Student: The target is a mobilization protein from the Terrabacteria group, with this sequence: MAKIKKSDITKLSQLEQQIEQLKGQKKKQEAQLSHKIGVYFLNKLDLDMINSSDELYKVMDKVIEEFKNAKPNSSDENNEDLTENEINQNSK

The starting design is a 92-residue minibinder: SNLSSSPAERARLIAAFVAIFRGFLDLLVDAVRAGSITASEAQDSIDEFYSVASKKVRQSKSFSDGDKDDLLNGLSDAHAEYRRRAVEAALA

This is the structural model for those sequences.
């Protein structure tokens, strides 16, 4: 920049504040998703079928992979959409 | 199936279940620390995880009463620790 004005510095600070607000919303969505994944895992887990820690971690990995693969496409028409489309669109 | 696993393998399974439980709770405390959810919201989720996990353990037919006690003690310790950490994260 050939020159930096006071209004440019103010705009940068406002953008930094907006970025921090978006990071907070993302962290909230991650916490909500983690909660849903964890409850789903606990509800689907059959402790009477698990005989080793390796089997437990494998179930956990499969559950995480199911949500991870769905999450990148969660704004797909028939999936979750719900968390990010509804909330994020309202904030825009 | 029956509990045919060695005592060492059962101990590892118990530790793994508690570790997975703690891992889900870590993400809730991180969200409180980021200011994305309140300590009260995190504590409600922590309580739900504890309730669901404890019920799953109590309903198991393959764990001995001693193994169930070990599991429930691990879950109870984590439950109290993470409720406290959620409040501490909100104050940080």
């Amino acid at each position: 920049m050939a020159k930096i004005k006071k209004s440019d510095i103010t705009k940068l600070s406002q953008l930094e504040q907006q970025i921090e607000q978006l990071k907070g919303q993302k962290k909230k969505q991650e916490a909500q998703l983690s909660h849903k994944i964890g409850v789903y895992f606990l509800n689907k887990l059959d402790l009477d079928m698990i005989n080793s820690s390796d089997e437990l971690y494998k179930v956990m990995d499969k559950v995480i992979e199911e949500f991870k693969n769905a999450k990148p496409n969660s704004s797909d028409e028939n999936n979750e959409d719900l968390t990010e489309n509804e909330i994020n669109q309202n904030s825009k | 199936s029956n509990l045919s696993s060695s005592p060492a393998e059962r101990a590892r399974l118990i530790a793994a279940f508690v570790a997975i439980f703690r891992g889900f709770l870590d993400l809730l405390v991180d969200a409180v620390r980021a200011g994305s959810i309140t300590a009260s919201e995190a504590q409600d989720s922590i309580d739900e995880f504890y309730s669901v996990a404890s019920k799953k353990v109590r309903q198991s037919k393959s764990f001995s009463d001693g193994d169930k006690d070990d599991l429930l003690n691990g879950l109870s310790d984590a439950h109290a620790e993470y409720r406290r950490r959620a409040v501490e994260a909100a104050l940080a």

How does it sit on the target?

Tutor: The structures and every effect on binding here are computed, not measured. The binder's first helix lays L13, A16, F17, I20 and F24 against a mostly nonpolar target surface that includes F41, L42, L56, Y57 and M60. Its second helix runs past target H35 and L42, and the following loop hydrogen-bonds to target D48.

Student: What does F63A do in that loop?

Tutor: Predicted binding is about the same, so the start remains the working design. Binder F63 rests against target L47, whereas alanine only grazes target D48. The ring's contact appears dispensable.

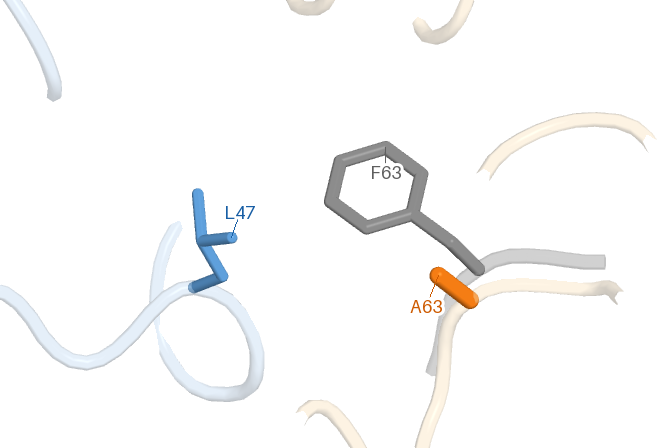
F63A beside target L47, with the old side chain in gray, the new one in orange and target residues in blue. Dashes in these pictures mark polar contacts in a single prediction; the text goes by what most predictions agree on, which may be fewer bonds.

Student: And S36G, in the loop between the helices?

Tutor: That is a better predicted binder, and it becomes the working design. Serine hydrogen-bonds to the backbone of target G24 and lies against G24, K27 and K28. Glycine just brushes G24 and K28, and binder F49 loses target V39. The contacts don't explain the gain, though glycine's backbone freedom may ease the turn.

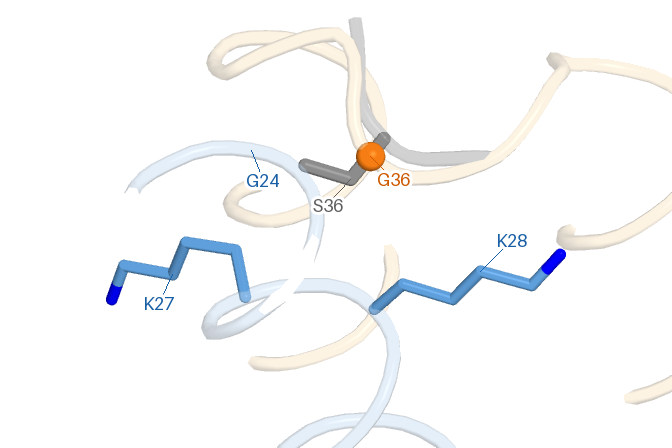
S36G with target G24, K27 and K28.

Student: How does I20Y fare in the first helix?

Tutor: It makes a far poorer predicted binder. Isoleucine nestles among target F41, L56, Y57 and M60, and with tyrosine the binder cannot be placed reliably. A large ring with a polar tip may not fit this greasy site.

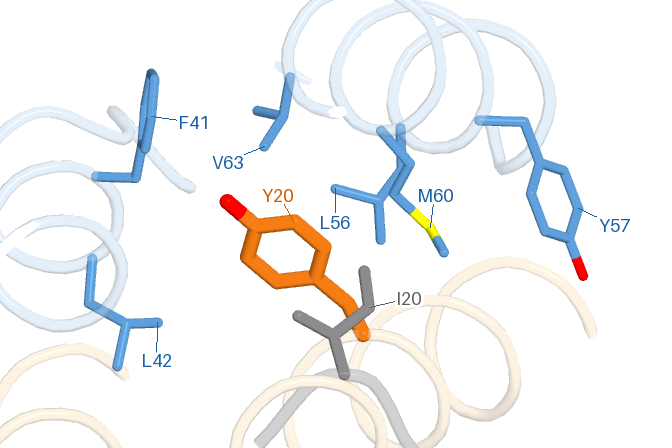
I20Y among target F41, L56, Y57 and M60.

Student: What about L13H+K56I, one substitution in each helix?

Tutor: This design is a much poorer predicted binder, with no dependable bound arrangement. Binder L13 ordinarily meets target I50, S52 and L56, while binder K56 hydrogen-bonds to the target backbone at L42, N43 and L45. Histidine brings polarity to a largely nonpolar patch, and isoleucine's side chain cannot donate hydrogen bonds. Either or both could be responsible.

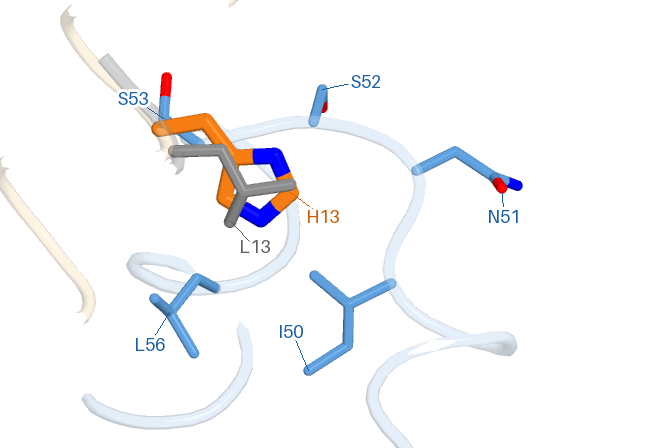
L13H near target I50, S52 and L56.

Student: What happens with E48S in the second helix?

Tutor: Predicted binding hardly moves, and E48 stays. Glutamate lies against target H35 and hydrogen-bonds to it, while the shorter serine scarcely reaches it. Binder F24 also gains contact with target S34. The hydrogen bond may be worth little because water competes for such polar groups.

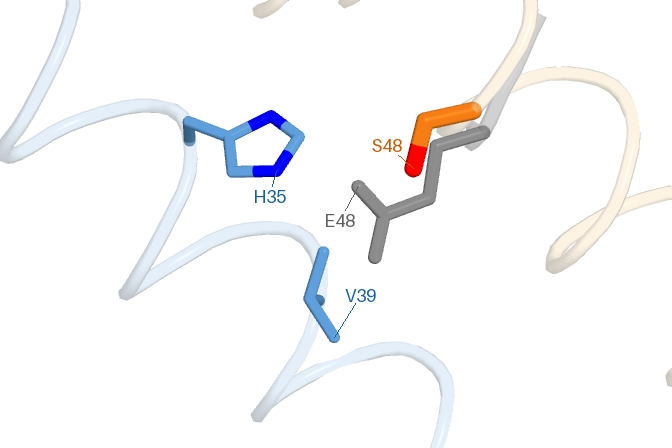
E48S with target H35 and V39.

Student: And F17I, back in the first helix?

Tutor: The result is a far poorer predicted binder. Phenylalanine spans a cluster of target leucines, L42, L45, L47 and L56, and the isoleucine design has no trustworthy placement. Being hydrophobic seems insufficient here, perhaps because a short, branched side chain lacks the ring's reach.

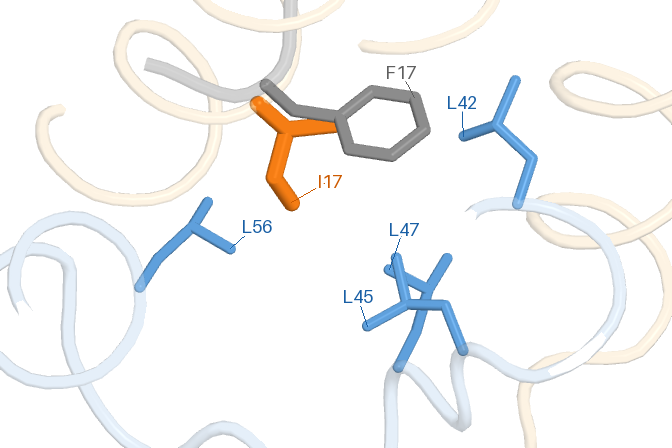
F17I among target L42, L45, L47 and L56.

Student: What does V52A do in the second helix?

Tutor: It gives a comparable predicted binder and is not kept. Valine leans on target L42, which alanine only skims, while binder F24 picks up target S34. Valine's extra bulk appears to add little.

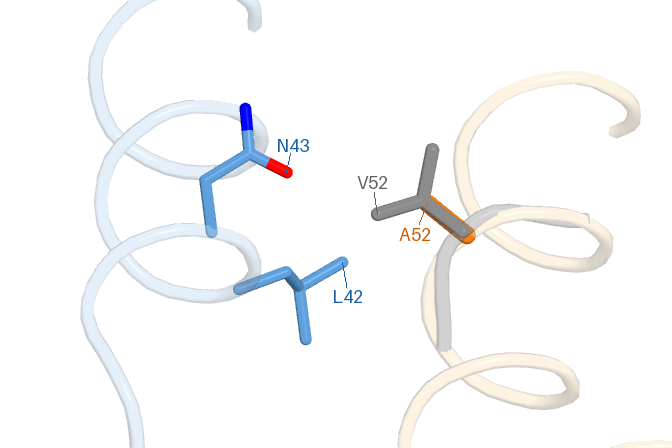
V52A beside target L42 and N43.

Student: How about I20A?

Tutor: That design is a much poorer predicted binder, and its position on the target is uncertain. A lone methyl group probably leaves empty the space that isoleucine fills among target F41, L56, Y57 and M60.

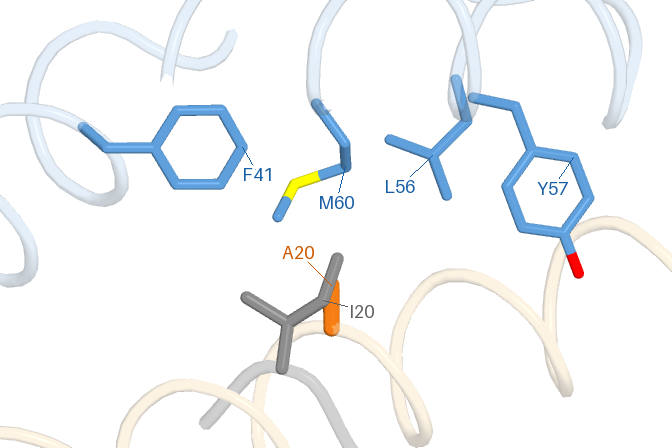
I20A with target F41, L56, Y57 and M60.

Student: And I20W?

Tutor: Again a far poorer predicted binder, with no reliable arrangement to replace isoleucine's contacts. Since alanine, tyrosine and tryptophan all fare badly, the site seems to need a nonpolar side chain of about isoleucine's size and shape. The working design keeps I20.

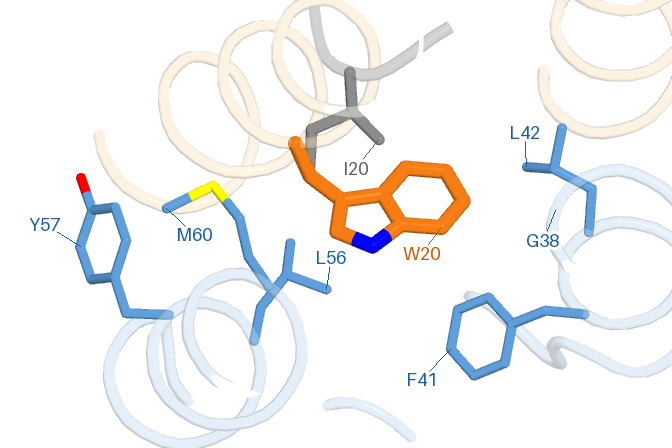
I20W among target F41, L42, L56, Y57 and M60.

Student: What comes of S45A in the second helix?

Tutor: Predicted binding is essentially unchanged, so serine stays. In the working design it has only a glancing contact with target H35, and alanine has no lasting contact at all. There is apparently little to lose.

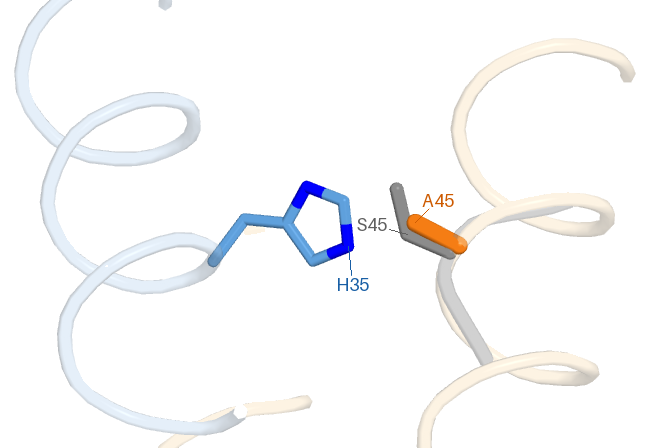
S45A near target H35.

Student: What about S5M+F49L, in the opening loop and second helix?

Tutor: Together they make a better predicted binder, and both join S36G in the working design. Binder position 5 trades a hydrogen bond to the backbone of target N51 for methionine packing against that residue. Binder L49 keeps phenylalanine's contacts with target H35 and G38 but exchanges L42 for V39.

Elsewhere, binder F24 gains target F41, binder L28 gains target A31, and binder S45 hydrogen-bonds to target H35, while binder L13 loses target S52. The helices may be settling more snugly, but neither substitution can be credited alone.

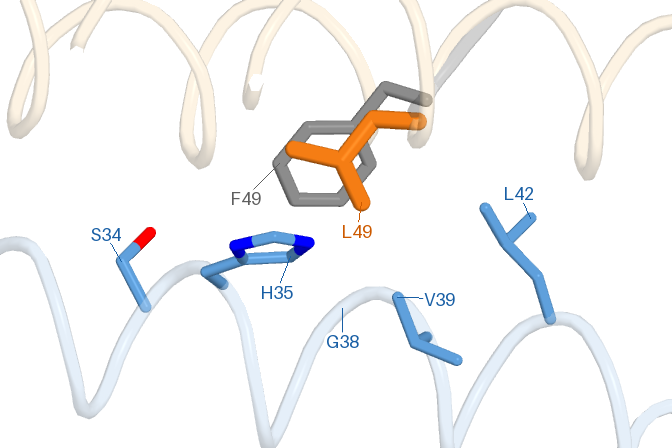
F49L with target H35, G38, V39 and L42.

Student: What does L27P do in the first helix?

Tutor: It yields a better predicted binder and is carried forward. Leucine and proline both sit against target S34, so the contacts offer no explanation. Proline lacks the backbone NH that a helix uses for hydrogen bonding and is usually disruptive there. A local bend might suit this interface, but that is conjecture.

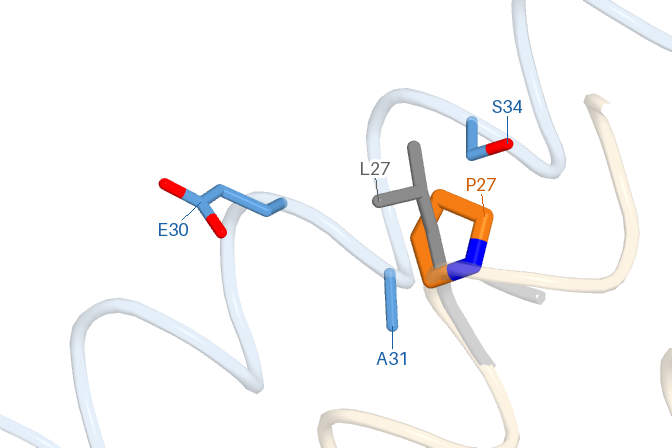
L27P beside target E30, A31 and S34.

Student: And S40Q, early in the second helix?

Tutor: Neither a better nor a poorer predicted binder, so it is left out. Serine and glutamine both lack a persistent target contact, which fits a position outside the interface.

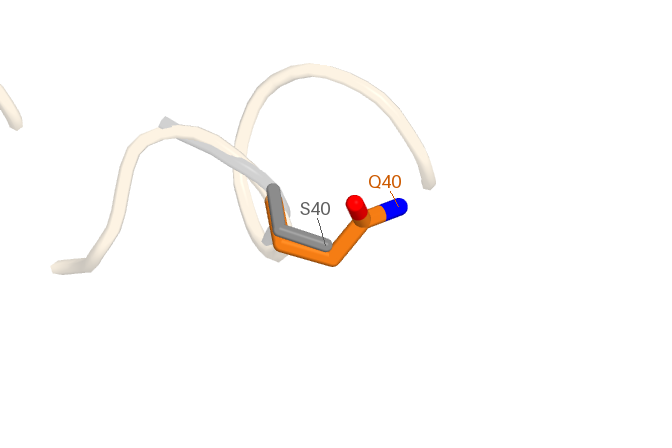
S40Q, with no target residue close enough to be drawn.

Student: How does M5Y+K56F turn out?

Tutor: It is a far poorer predicted binder. Tyrosine keeps methionine's contact with target N51 and adds target I50 and a hydrogen bond to the backbone of target L47. Phenylalanine stays against target L45 and L47 but loses lysine's hydrogen bonds to the backbone of L42, N43 and L45. Binder L13 also loses target I50, and binder I20 loses target F41.

Lysine's ammonium group suits the exposed carbonyls where a target helix ends, so its loss is a plausible cause, here and with K56I. Neither design isolates it, though.

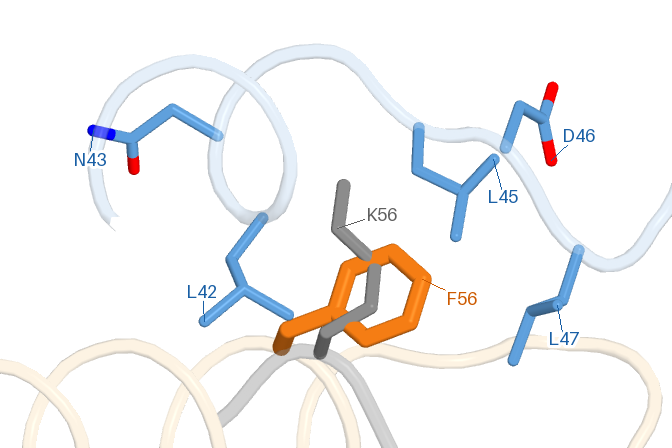
K56F near target L42, N43, L45 and L47.

Student: What about S4N in the opening loop?

Tutor: Predicted binding holds level, and S4 stays. Neither serine nor asparagine engages the target consistently, so this polar swap has little to act on.

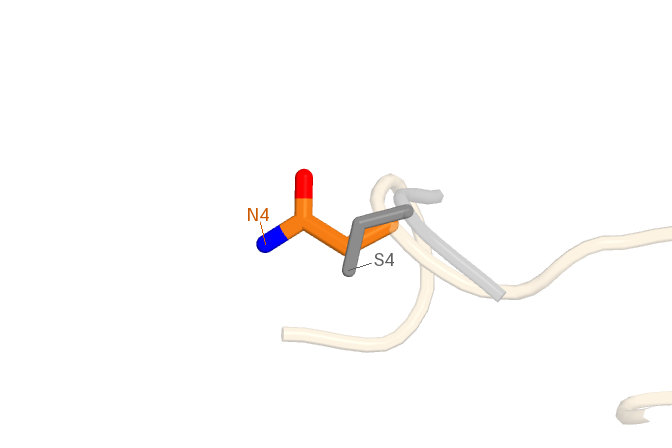
S4N, with no target residue near enough to show.

Student: What does V52A do in the present working design?

Tutor: Once more it is a similar predicted binder and is not adopted. This time alanine retains valine's contact with target L42. Binder K56 loses its hydrogen bond to the backbone of target N43, suggesting that this particular bond can be spared.

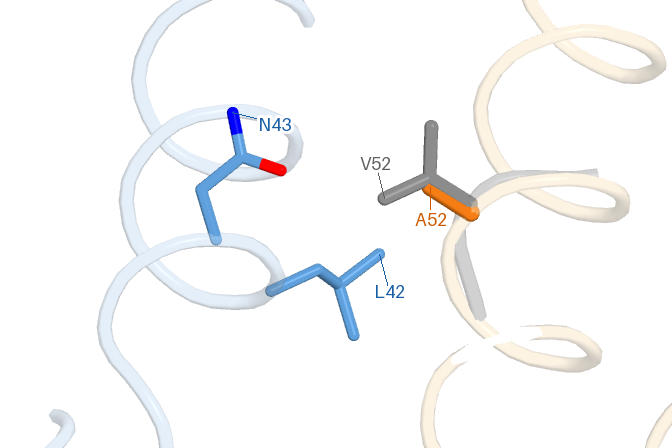
V52A with target L42 and N43.

Student: And F24L+A34S, both in the first helix?

Tutor: The pair leaves predicted binding about where it is, and neither is kept. Binder L24 preserves the backbone hydrogen bond to target S34 and contacts with G38 and M60, but gives up I37 and F41. At binder position 34, serine meets target K27 as alanine does. Binder K56 again loses its bond to target N43. Leucine may cover enough of the nonpolar patch, at least in this pairing.

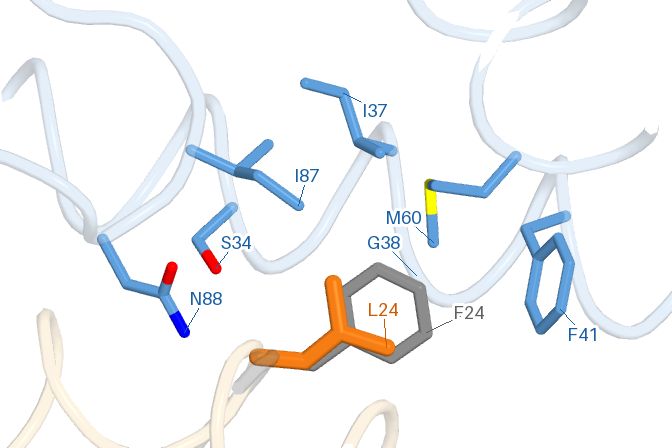
F24L among target S34, I37, G38, F41 and M60.

Student: How does F63M compare?

Tutor: It is about as good a predicted binder, so F63 remains. Methionine takes over the ring's contact with target L47. Together with the alanine result, this suggests an undemanding position.

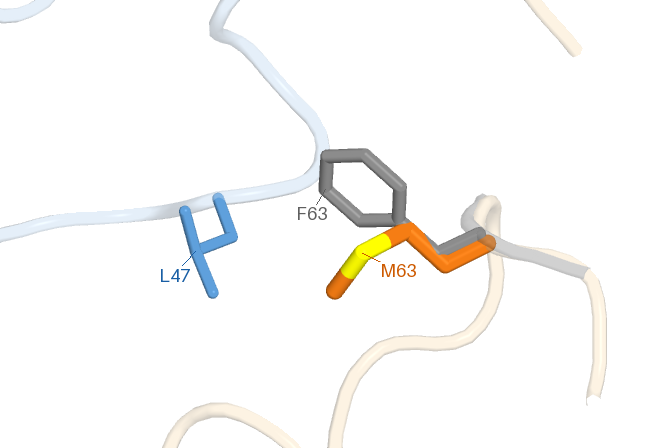
F63M beside target L47.

Student: What about V52D+A53V in the second helix?

Tutor: That makes a poorer predicted binder and is set aside. Binder V52 rests on target L42, whereas aspartate only brushes V39 and L42. Binder position 53 contacts L42 as either alanine or valine. Binder F17 loses target L42 and L47, and target A31 meets binder P27 instead of L28. A charge beside nonpolar residues, or extra bulk at 53, may disturb the packing, but the effects cannot be separated.

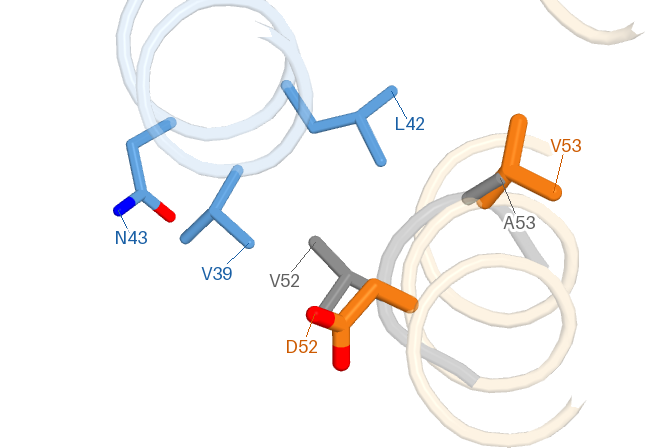
V52D+A53V with target V39, L42 and N43.

Student: Which design is best overall?

Tutor: The one carrying S5M+L27P+S36G+F49L, a far better predicted binder than the start, with a confidently modelled interface. Its sequence is: SNLSMSPAERARLIAAFVAIFRGFLDPLVDAVRAGGITASEAQDSIDELYSVASKKVRQSKSFSDGDKDDLLNGLSDAHAEYRRRAVEAALA

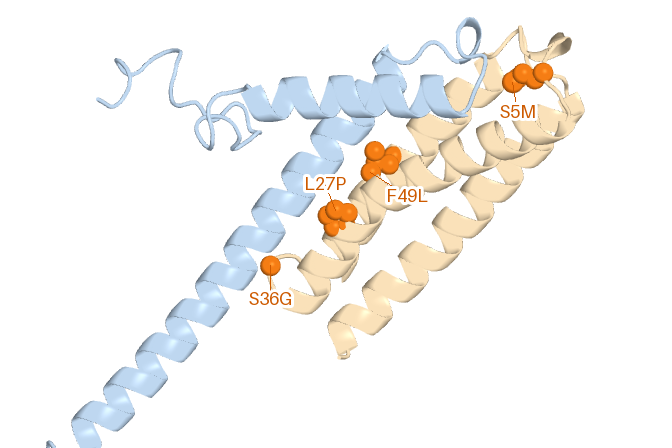
The whole final complex, with the target in pale blue, the binder in pale orange and the side chains that differ from the start as orange spheres.

Student: So what does this target want from a binder?

Tutor: The predictions favor a closely fitted nonpolar face on the binder's first helix, above all F17 against the target's leucine cluster and medium-sized I20 against target F41, L56 and Y57. They also favor keeping binder L13 nonpolar and K56 available to hydrogen-bond to the target backbone, although that evidence comes from paired substitutions. Glycine at binder position 36, proline at 27, and M5 together with L49 each improve predicted binding.

Binder positions 4, 40, 45, 48 and 63 tolerate the substitutions tried, and 52 accepts alanine. The predictions argue against shrinking I20 to alanine, enlarging it to an aromatic, or replacing F17 with isoleucine. Less certainly, they disfavor giving up K56's hydrogen bonds, or combining charge at binder position 52 with added bulk at 53 beside target L42.